A methionine, set on a helix among tyrosines and aspartates, marks the binding site on this target, a pectinesterase inhibitor domain-containing protein from rosids. The binder is a nanobody.

Target sequence: MRSKIFTFLLLSLVFPHYMFHQPLIFVNGDMKLIQETCKNTKYYDLCVSSLKTNATSTKTDTKGLALIMIGVGMANATATSSYLSSQLLSTAPNDPTMKKVLRECADKYGYAANALQDSVQDLATESYDYAYMHVMGASDYPNACRNAFRRYPGLAYPSELARREDGLKHICDVVLGMIDHLGL

Starting nanobody: QVQLVESGGGLVQAGGSLRLSCAASGSDFSIALMGWYRQAPGKQRELVAVIDRDGKTIYADSVEGRSTISSDNAKNTVYLQLSSLKPEDTAVYYCNAIVRRLGGRRGYAGYWGQGTQVTVSS

Here is the predicted structure of the unmutated complex.
């Protein structure tokens, strides 16, 4: 009548995978999942180190890992926009060309953060092609900033800004690798 | 591999119009998105417009109201109609495609065309 007496044997034979697959696999898979996910990215060490600084990384799936990396990119882009705004405020009043370029660059890094935010919405609706496009776009905005400096041969492109450009591009390349994996 | 070939650029007077075309060719892929970027002299590439297979479009603010993107999905071809052109629209226009790879390693890939020059004289 109640086959619950055989519940452990039948659940062990039929449901042991059922009962232990879901939570244990995800928990253990999350530890392995970080490594497997990062192997699909261009910058493995950056991927792993960035994810390990967030405690949620061991408690989520591949989409969650991508969302965490997008958050790292958004924070990086926002911090660079703030850096450029501070450089703008410290620029001498008689250098209007530098002020114009710094303002343009601050806007471009803001646009990069917005594009990354758009990719969060795309992932929420499983629109992986749009997410891929938005992250590609975010990675391209730093180039628009460098181009703004190149319009004026007398302006030097600051080494700190070059470092920040590379940092954001590398983060975006990691995210692109994660989205590529999700679209499989 | 996927190749993108742009055409339709040229010299045009301010206020004029041009229609750009981009055809995608290759094997073992399906198009997810196609679009247009542009790169002006001394500037880096920026988005102009994008269209998906369902006909949904996104436009950059700088060209909204002055551009129309459309597609012929049967030919894997995208078109960009530019109107009310200004000297600041002078750039190389690049086609972009986001595809799903169907053979070999599956997943997304992004491709760029070689570009077509648009020159707007005052």
């Amino acid at each position: 009548m109640r086959s619950k007496i055989f519940t452990f044997l039948l659940l062990s034979l039929v449901f042991p995978h059922y009962m232990f697959h879901q939570p244990l696999i995800f928990v253990n898979g999350d530890m392995k999942l970080i490594q497997e996910t990062c192997k699909n990215t261009k910058y493995y060490d950056l991927c792993v180190s960035s994810l390990k600084t967030n405690a949620t990384s061991t408690k989520t799936d591949t989409k969650g890992l991508a969302l965490i990396m997008i958050g790292v990119g958004m924070a990086n882009a926002t911090a660079t926009s703030s850096y450029l705004s501070s450089q703008l405020l410290s620029t001498a009043p008689n250098d209007p060309t530098m002020k114009k370029v710094l303002r343009e660059c601050a806007d471009k890094y803001g646009y990069a953060a917005n594009a990354l935010q758009d990719s969060v919405q795309d992932l929420a609706t499983e629109s992986y092609d749009y997410a891929y496009m938005h992250v590609m776009g975010a990675s391209d905005y730093p180039n628009a900033c460098r181009n703004a400096f190149r319009r004026y041969p007398g302006l030097a492109y600051p080494s700190e800004l070059a470092r920040r450009e590379d940092g954001l591009k590398h983060i975006c390349d990691v995210v692109l690798g994660m989205i590529d994996h999700l679209g499989l | 591999q996927v190749q993108l070939v742009e055409s339709g650029g040229g010299l045009v007077q301010a206020g004029g119009s041009l229609r750009l075309s981009c055809a995608a060719s290759g094997s073992d892929f399906s198009i997810a998105l196609m679009g247009w970027y542009r790169q002006a002299p001394g500037k880096q590439r920026e988005l102009v417009a994008v269209i998906d297979r369902d006909g949904k479009t996104i436009y950059a603010d700088s060209v909204e109201g002055r551009s129309t993107i459309s597609s012929d999905n049967a030919k894997n071809t995208v078109y960009l109609q530019l109107s009310s052109l200004k000297p600041e629209d002078t750039a190389v226009y690049y086609c972009n495609a986001i595809v799903r790879r169907l053979g070999g390693r599956r997943g997304y890939a992004g491709y760029w065309g070689q570009g077509t020059q648009v020159t707007v004289s005052s």

Every structure and outcome here is a computed view of the interface, not a laboratory finding. Numbering runs sequentially along each chain and follows no antibody scheme.

Initially, the nanobody's Leu33 and Val50 lie against that methionine, Met133, while its CDR3 loop reaches target Tyr132 and Asp180. Each trial mutates the current lead, the best design so far.

## Ala32 to Tyr

Is the interaction likely to be reinforced by Ala32 to Tyr in CDR1? No, it is likely undermined. Alanine rests against target Asp129, whereas the variant cannot be placed reliably. The ring may be too bulky here.

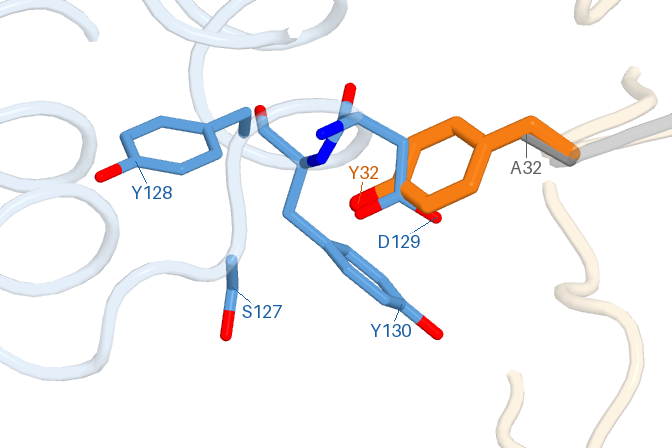
Ala32 to Tyr, overlaid on the earlier pose, with the old side chain gray, the new one orange and target Ser127 through Tyr130 blue. Only one of the repeated predictions is pictured each time, with dashes for its possible hydrogen bonds; the text follows the consensus of the predictions, so the two can differ.

## Arg100 to Asn

Does Arg100 to Asn in CDR3 improve on the current lead? No, predicted binding declines. Arginine only grazes target Gly183, yet without it the binding mode becomes uncertain. So light a contact does not explain the loss.

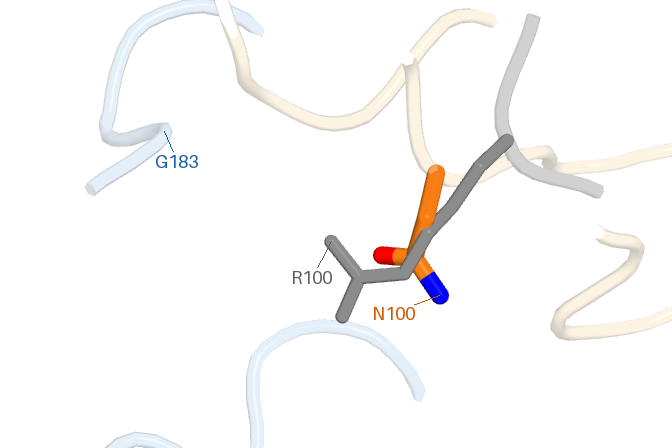
Arg100 to Asn beside target Gly183.

## Tyr108 to Phe

Does Tyr108 to Phe in CDR3 retain, exceed or fall short of the current lead's binding? It is predicted to retain it. Both rings lie against target Asp129, Tyr132 and Gly183, and the backbone hydrogen bond to Asp180 survives. The hydroxyl seems dispensable, but with no gain, tyrosine stays.

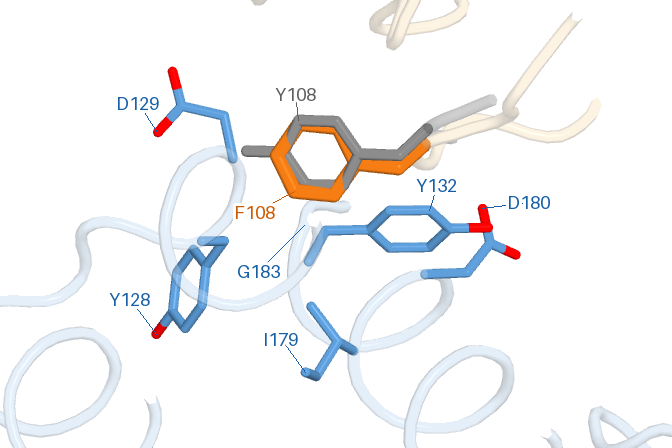
Tyr108 to Phe among target Tyr128, Asp129, Tyr132 and Asp180.

## Asn96 to Tyr

Is Asn96 to Tyr, at the base of CDR3, a gain-of-affinity mutation? No, it reduces predicted affinity. Asparagine just brushes target Met136, and tyrosine yields no dependable complex. A light contact need not mean there is room for a ring.

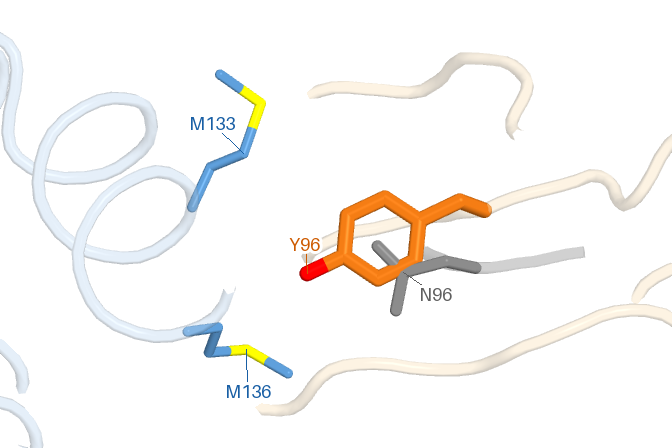
Asn96 to Tyr near target Met133 and Met136.

## Lys56 to Leu

Would Lys56 to Leu in CDR2 make the nanobody bind less well? Yes, it is expected to. Lysine scarcely meets target Tyr130, and the leucine variant finds no clear placement. The contacts leave the cause open.

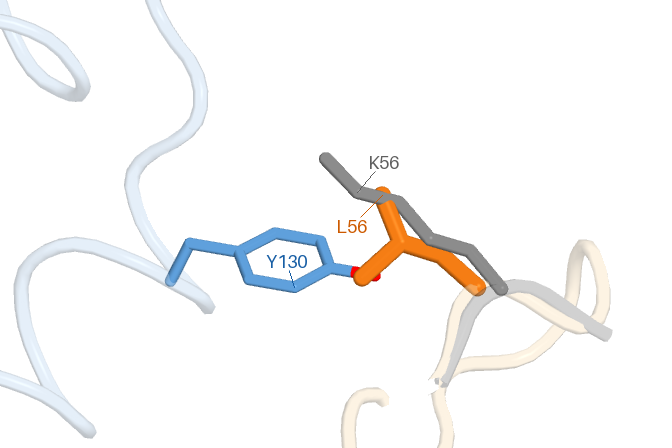
Lys56 to Leu, overlaid on the earlier pose, near target Tyr130.

## Tyr108 to Asn

Does Tyr108 to Asn in CDR3 weaken or strengthen binding? It weakens modelled binding. Tyrosine nestles among target Tyr128, Asp129 and Tyr132, while asparagine leaves the complex in doubt. Since phenylalanine is tolerated, lost packing surface is the likely cause.

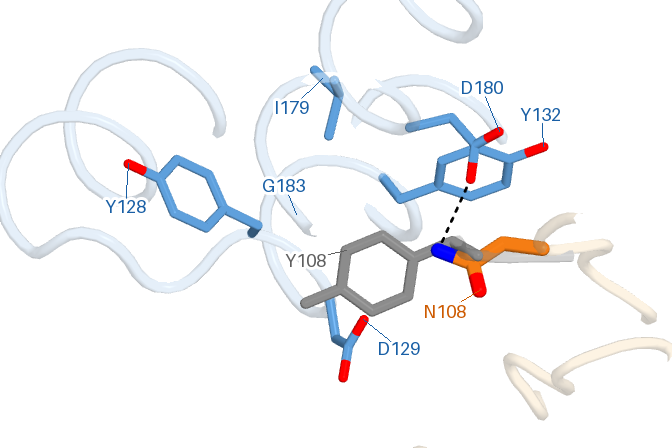
Tyr108 to Asn among target Tyr128, Asp129, Tyr132 and Asp180.

## Arg101 to Glu

Is Arg101 to Glu in CDR3 likely to reinforce the interaction? No, it is predicted to undermine it. Arginine forms a salt bridge with target Asp180, and after the charge reversal no convincing complex emerges. The carboxylates may repel each other.

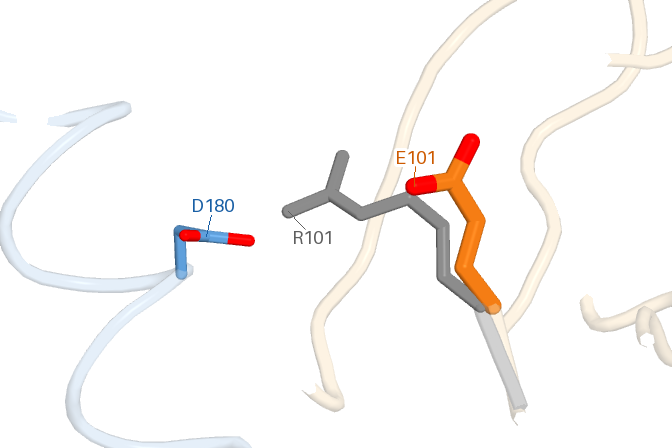
Arg101 to Glu, overlaid on the earlier pose, near target Asp180.

## Leu33 to Ala

Does Leu33 to Ala in CDR1 improve binding? No, computed binding declines. Leucine touches target Asp129, Tyr130 and Met133. With alanine, probably too short to cover this patch, the nanobody's position becomes unclear.

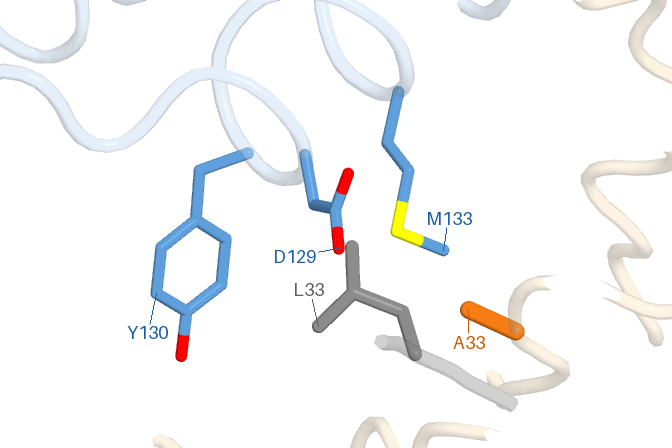
Leu33 to Ala beside target Asp129, Tyr130 and Met133.

## Leu33 to Ile

Does Leu33 to Ile retain, exceed or fall short of the current lead's binding? It is predicted to exceed it, and is carried forward. Isoleucine stays against target Tyr130 and Met133 but leaves Asp129. Its differently branched hydrocarbon may fit those two hydrophobic neighbours more snugly.

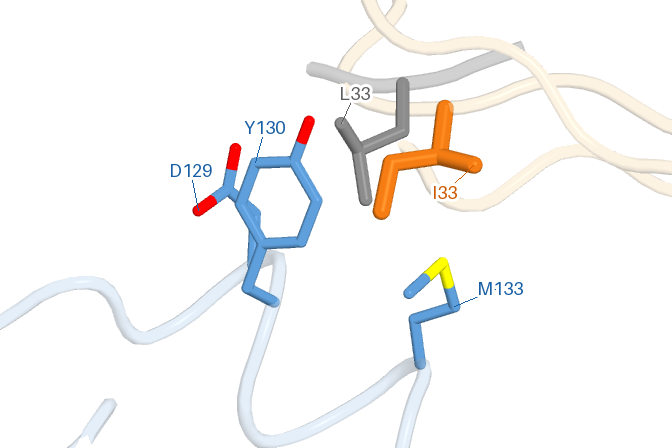
Leu33 to Ile beside target Asp129, Tyr130 and Met133.

## Ala32 to Leu

Does Ala32 to Leu in CDR1 gain affinity? No, predicted affinity falls. Both residues touch target Asp129. Contacts appear elsewhere, including a salt bridge from binder Asp61 to target Lys108, but binder Ile33 loses target Tyr130 and binder Arg105 loses its bridge to target Asp180. As with tyrosine, extra bulk may disturb the fit.

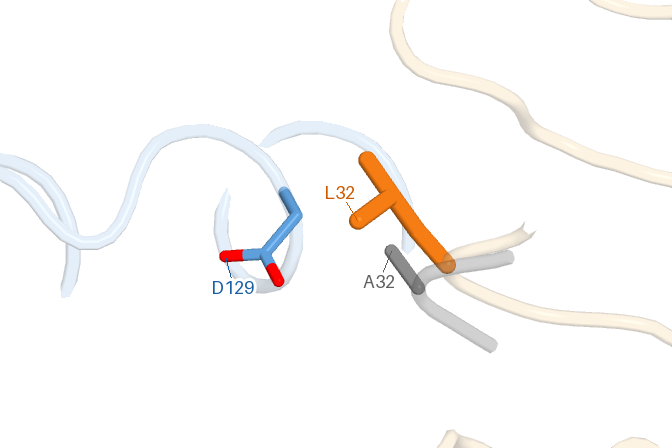
Ala32 to Leu beside target Asp129.

## Tyr108 to Arg

Would Tyr108 to Arg make the nanobody bind less well? No, it is predicted to bind far better, and becomes the current lead. Arginine preserves the packing against target Tyr128, Asp129 and Tyr132, adds a salt bridge to Asp129, and hydrogen-bonds to the backbones of Ile179, Asp180 and Leu182. Its long stem seems to replace the ring, while its positive tip suits an acid and the carbonyls at a helix end. The nanobody also shifts, and its Arg100 pairs with target Asp129.

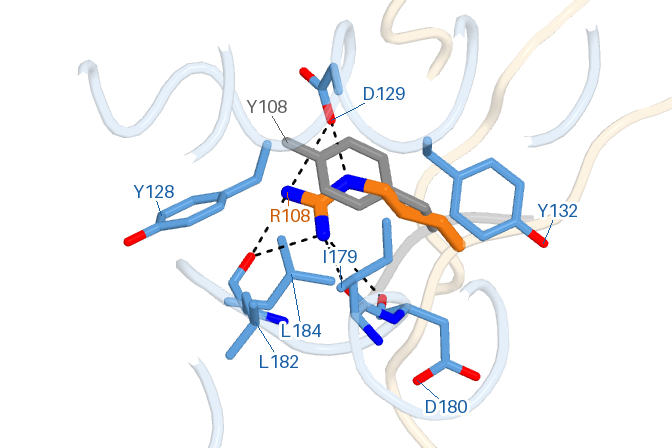
Tyr108 to Arg among target Asp129, Tyr132, Ile179, Asp180 and Leu182.

## Arg108 to Trp

Does Arg108 to Trp in CDR3 weaken or strengthen binding? It weakens predicted binding. Tryptophan packs against the same residues, but neither it nor binder Arg100 forms a salt bridge with target Asp129. Bulk apparently cannot substitute for charge.

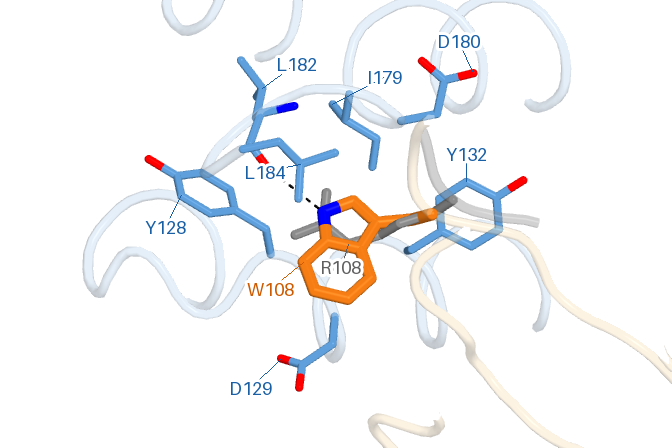
Arg108 to Trp among target Asp129, Tyr132, Asp180 and Leu184.

## Leu102 to Arg and Gly104 to Val

Are Leu102 to Arg and Gly104 to Val, together in CDR3, likely to reinforce the interaction? Yes, they are predicted to, and both are kept. Neither position holds a consistent target contact before or after. The nanobody shifts: its Ile33 trades target Tyr130 for Tyr132, its Ala32 and Asp52 release target Asp129 and Tyr130, and its Lys43 meets target Asn147 while nearing the like-charged Arg151. The benefit may come from loop shape, and neither mutation can be credited alone.

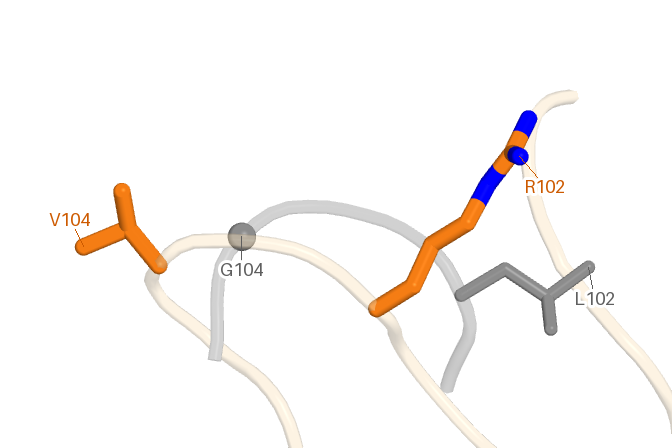
Leu102 to Arg and Gly104 to Val, with no target residue near enough to draw.

## Ile98 to Tyr

Does Ile98 to Tyr in CDR3 improve binding? No, predicted binding is on a par, so isoleucine stays. Either side chain lies against target Tyr132 and Met136. Binder Arg108 gains a salt bridge to target Asp180 but loses hydrogen bonds to target Ile179 and Leu182, perhaps an even trade.

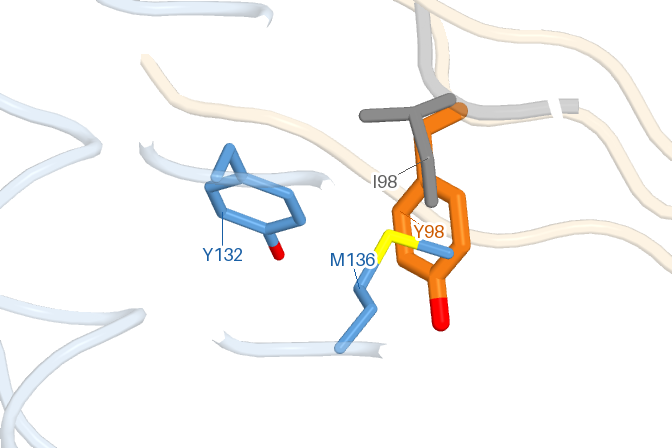
Ile98 to Tyr beside target Tyr132 and Met136.

## Arg108 to Asn

Does Arg108 to Asn retain, exceed or fall short of the current lead's binding? It is predicted to fall far short. Arginine links target Asp129 to the backbone around Asp180, whereas the variant has no trustworthy placement. Short, neutral asparagine probably cannot span that gap.

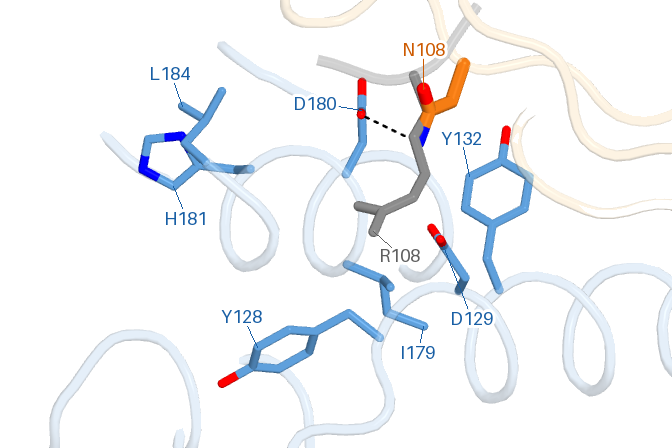
Arg108 to Asn among target Asp129, Tyr132, Ile179 and Asp180.

## What the predictions favor

The best design combines Leu33 to Ile, Leu102 to Arg, Gly104 to Val and Tyr108 to Arg, and is predicted to bind far better than the start.

Its sequence: QVQLVESGGGLVQAGGSLRLSCAASGSDFSIAIMGWYRQAPGKQRELVAVIDRDGKTIYADSVEGRSTISSDNAKNTVYLQLSSLKPEDTAVYYCNAIVRRRGVRRGRAGYWGQGTQVTVSS

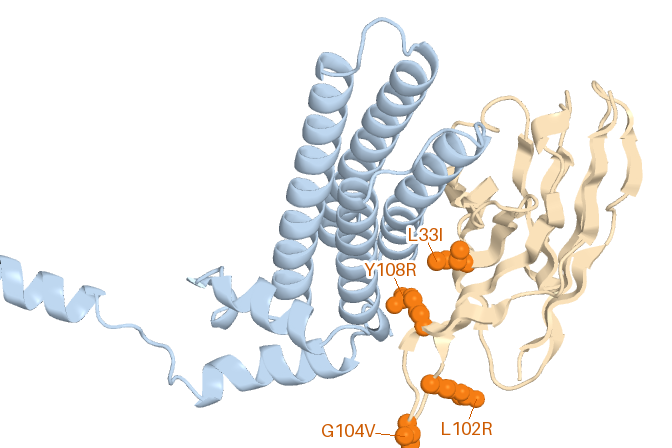
The final complex, with the target pale blue, the binder pale orange and the mutated side chains as orange spheres.

The predictions favor a positively charged CDR3 facing target Asp129 and Asp180, above all arginine at binder position 108, supported by Arg100. The binder's Arg102 and Val104 are favored as a pair, apparently indirectly. Target Tyr132, Met133 and Met136 suit hydrophobic partners: isoleucine at binder position 33, and isoleucine or tyrosine at 98. The framework extends the interface, with Gln44 against target Arg150 and Asp61 paired with target Lys108, though no trial tests these positions.

On the binder, the predictions disfavor bulk at 32 and 96, short side chains at 33, 100 and 108, an acid at 101, and leucine at 56.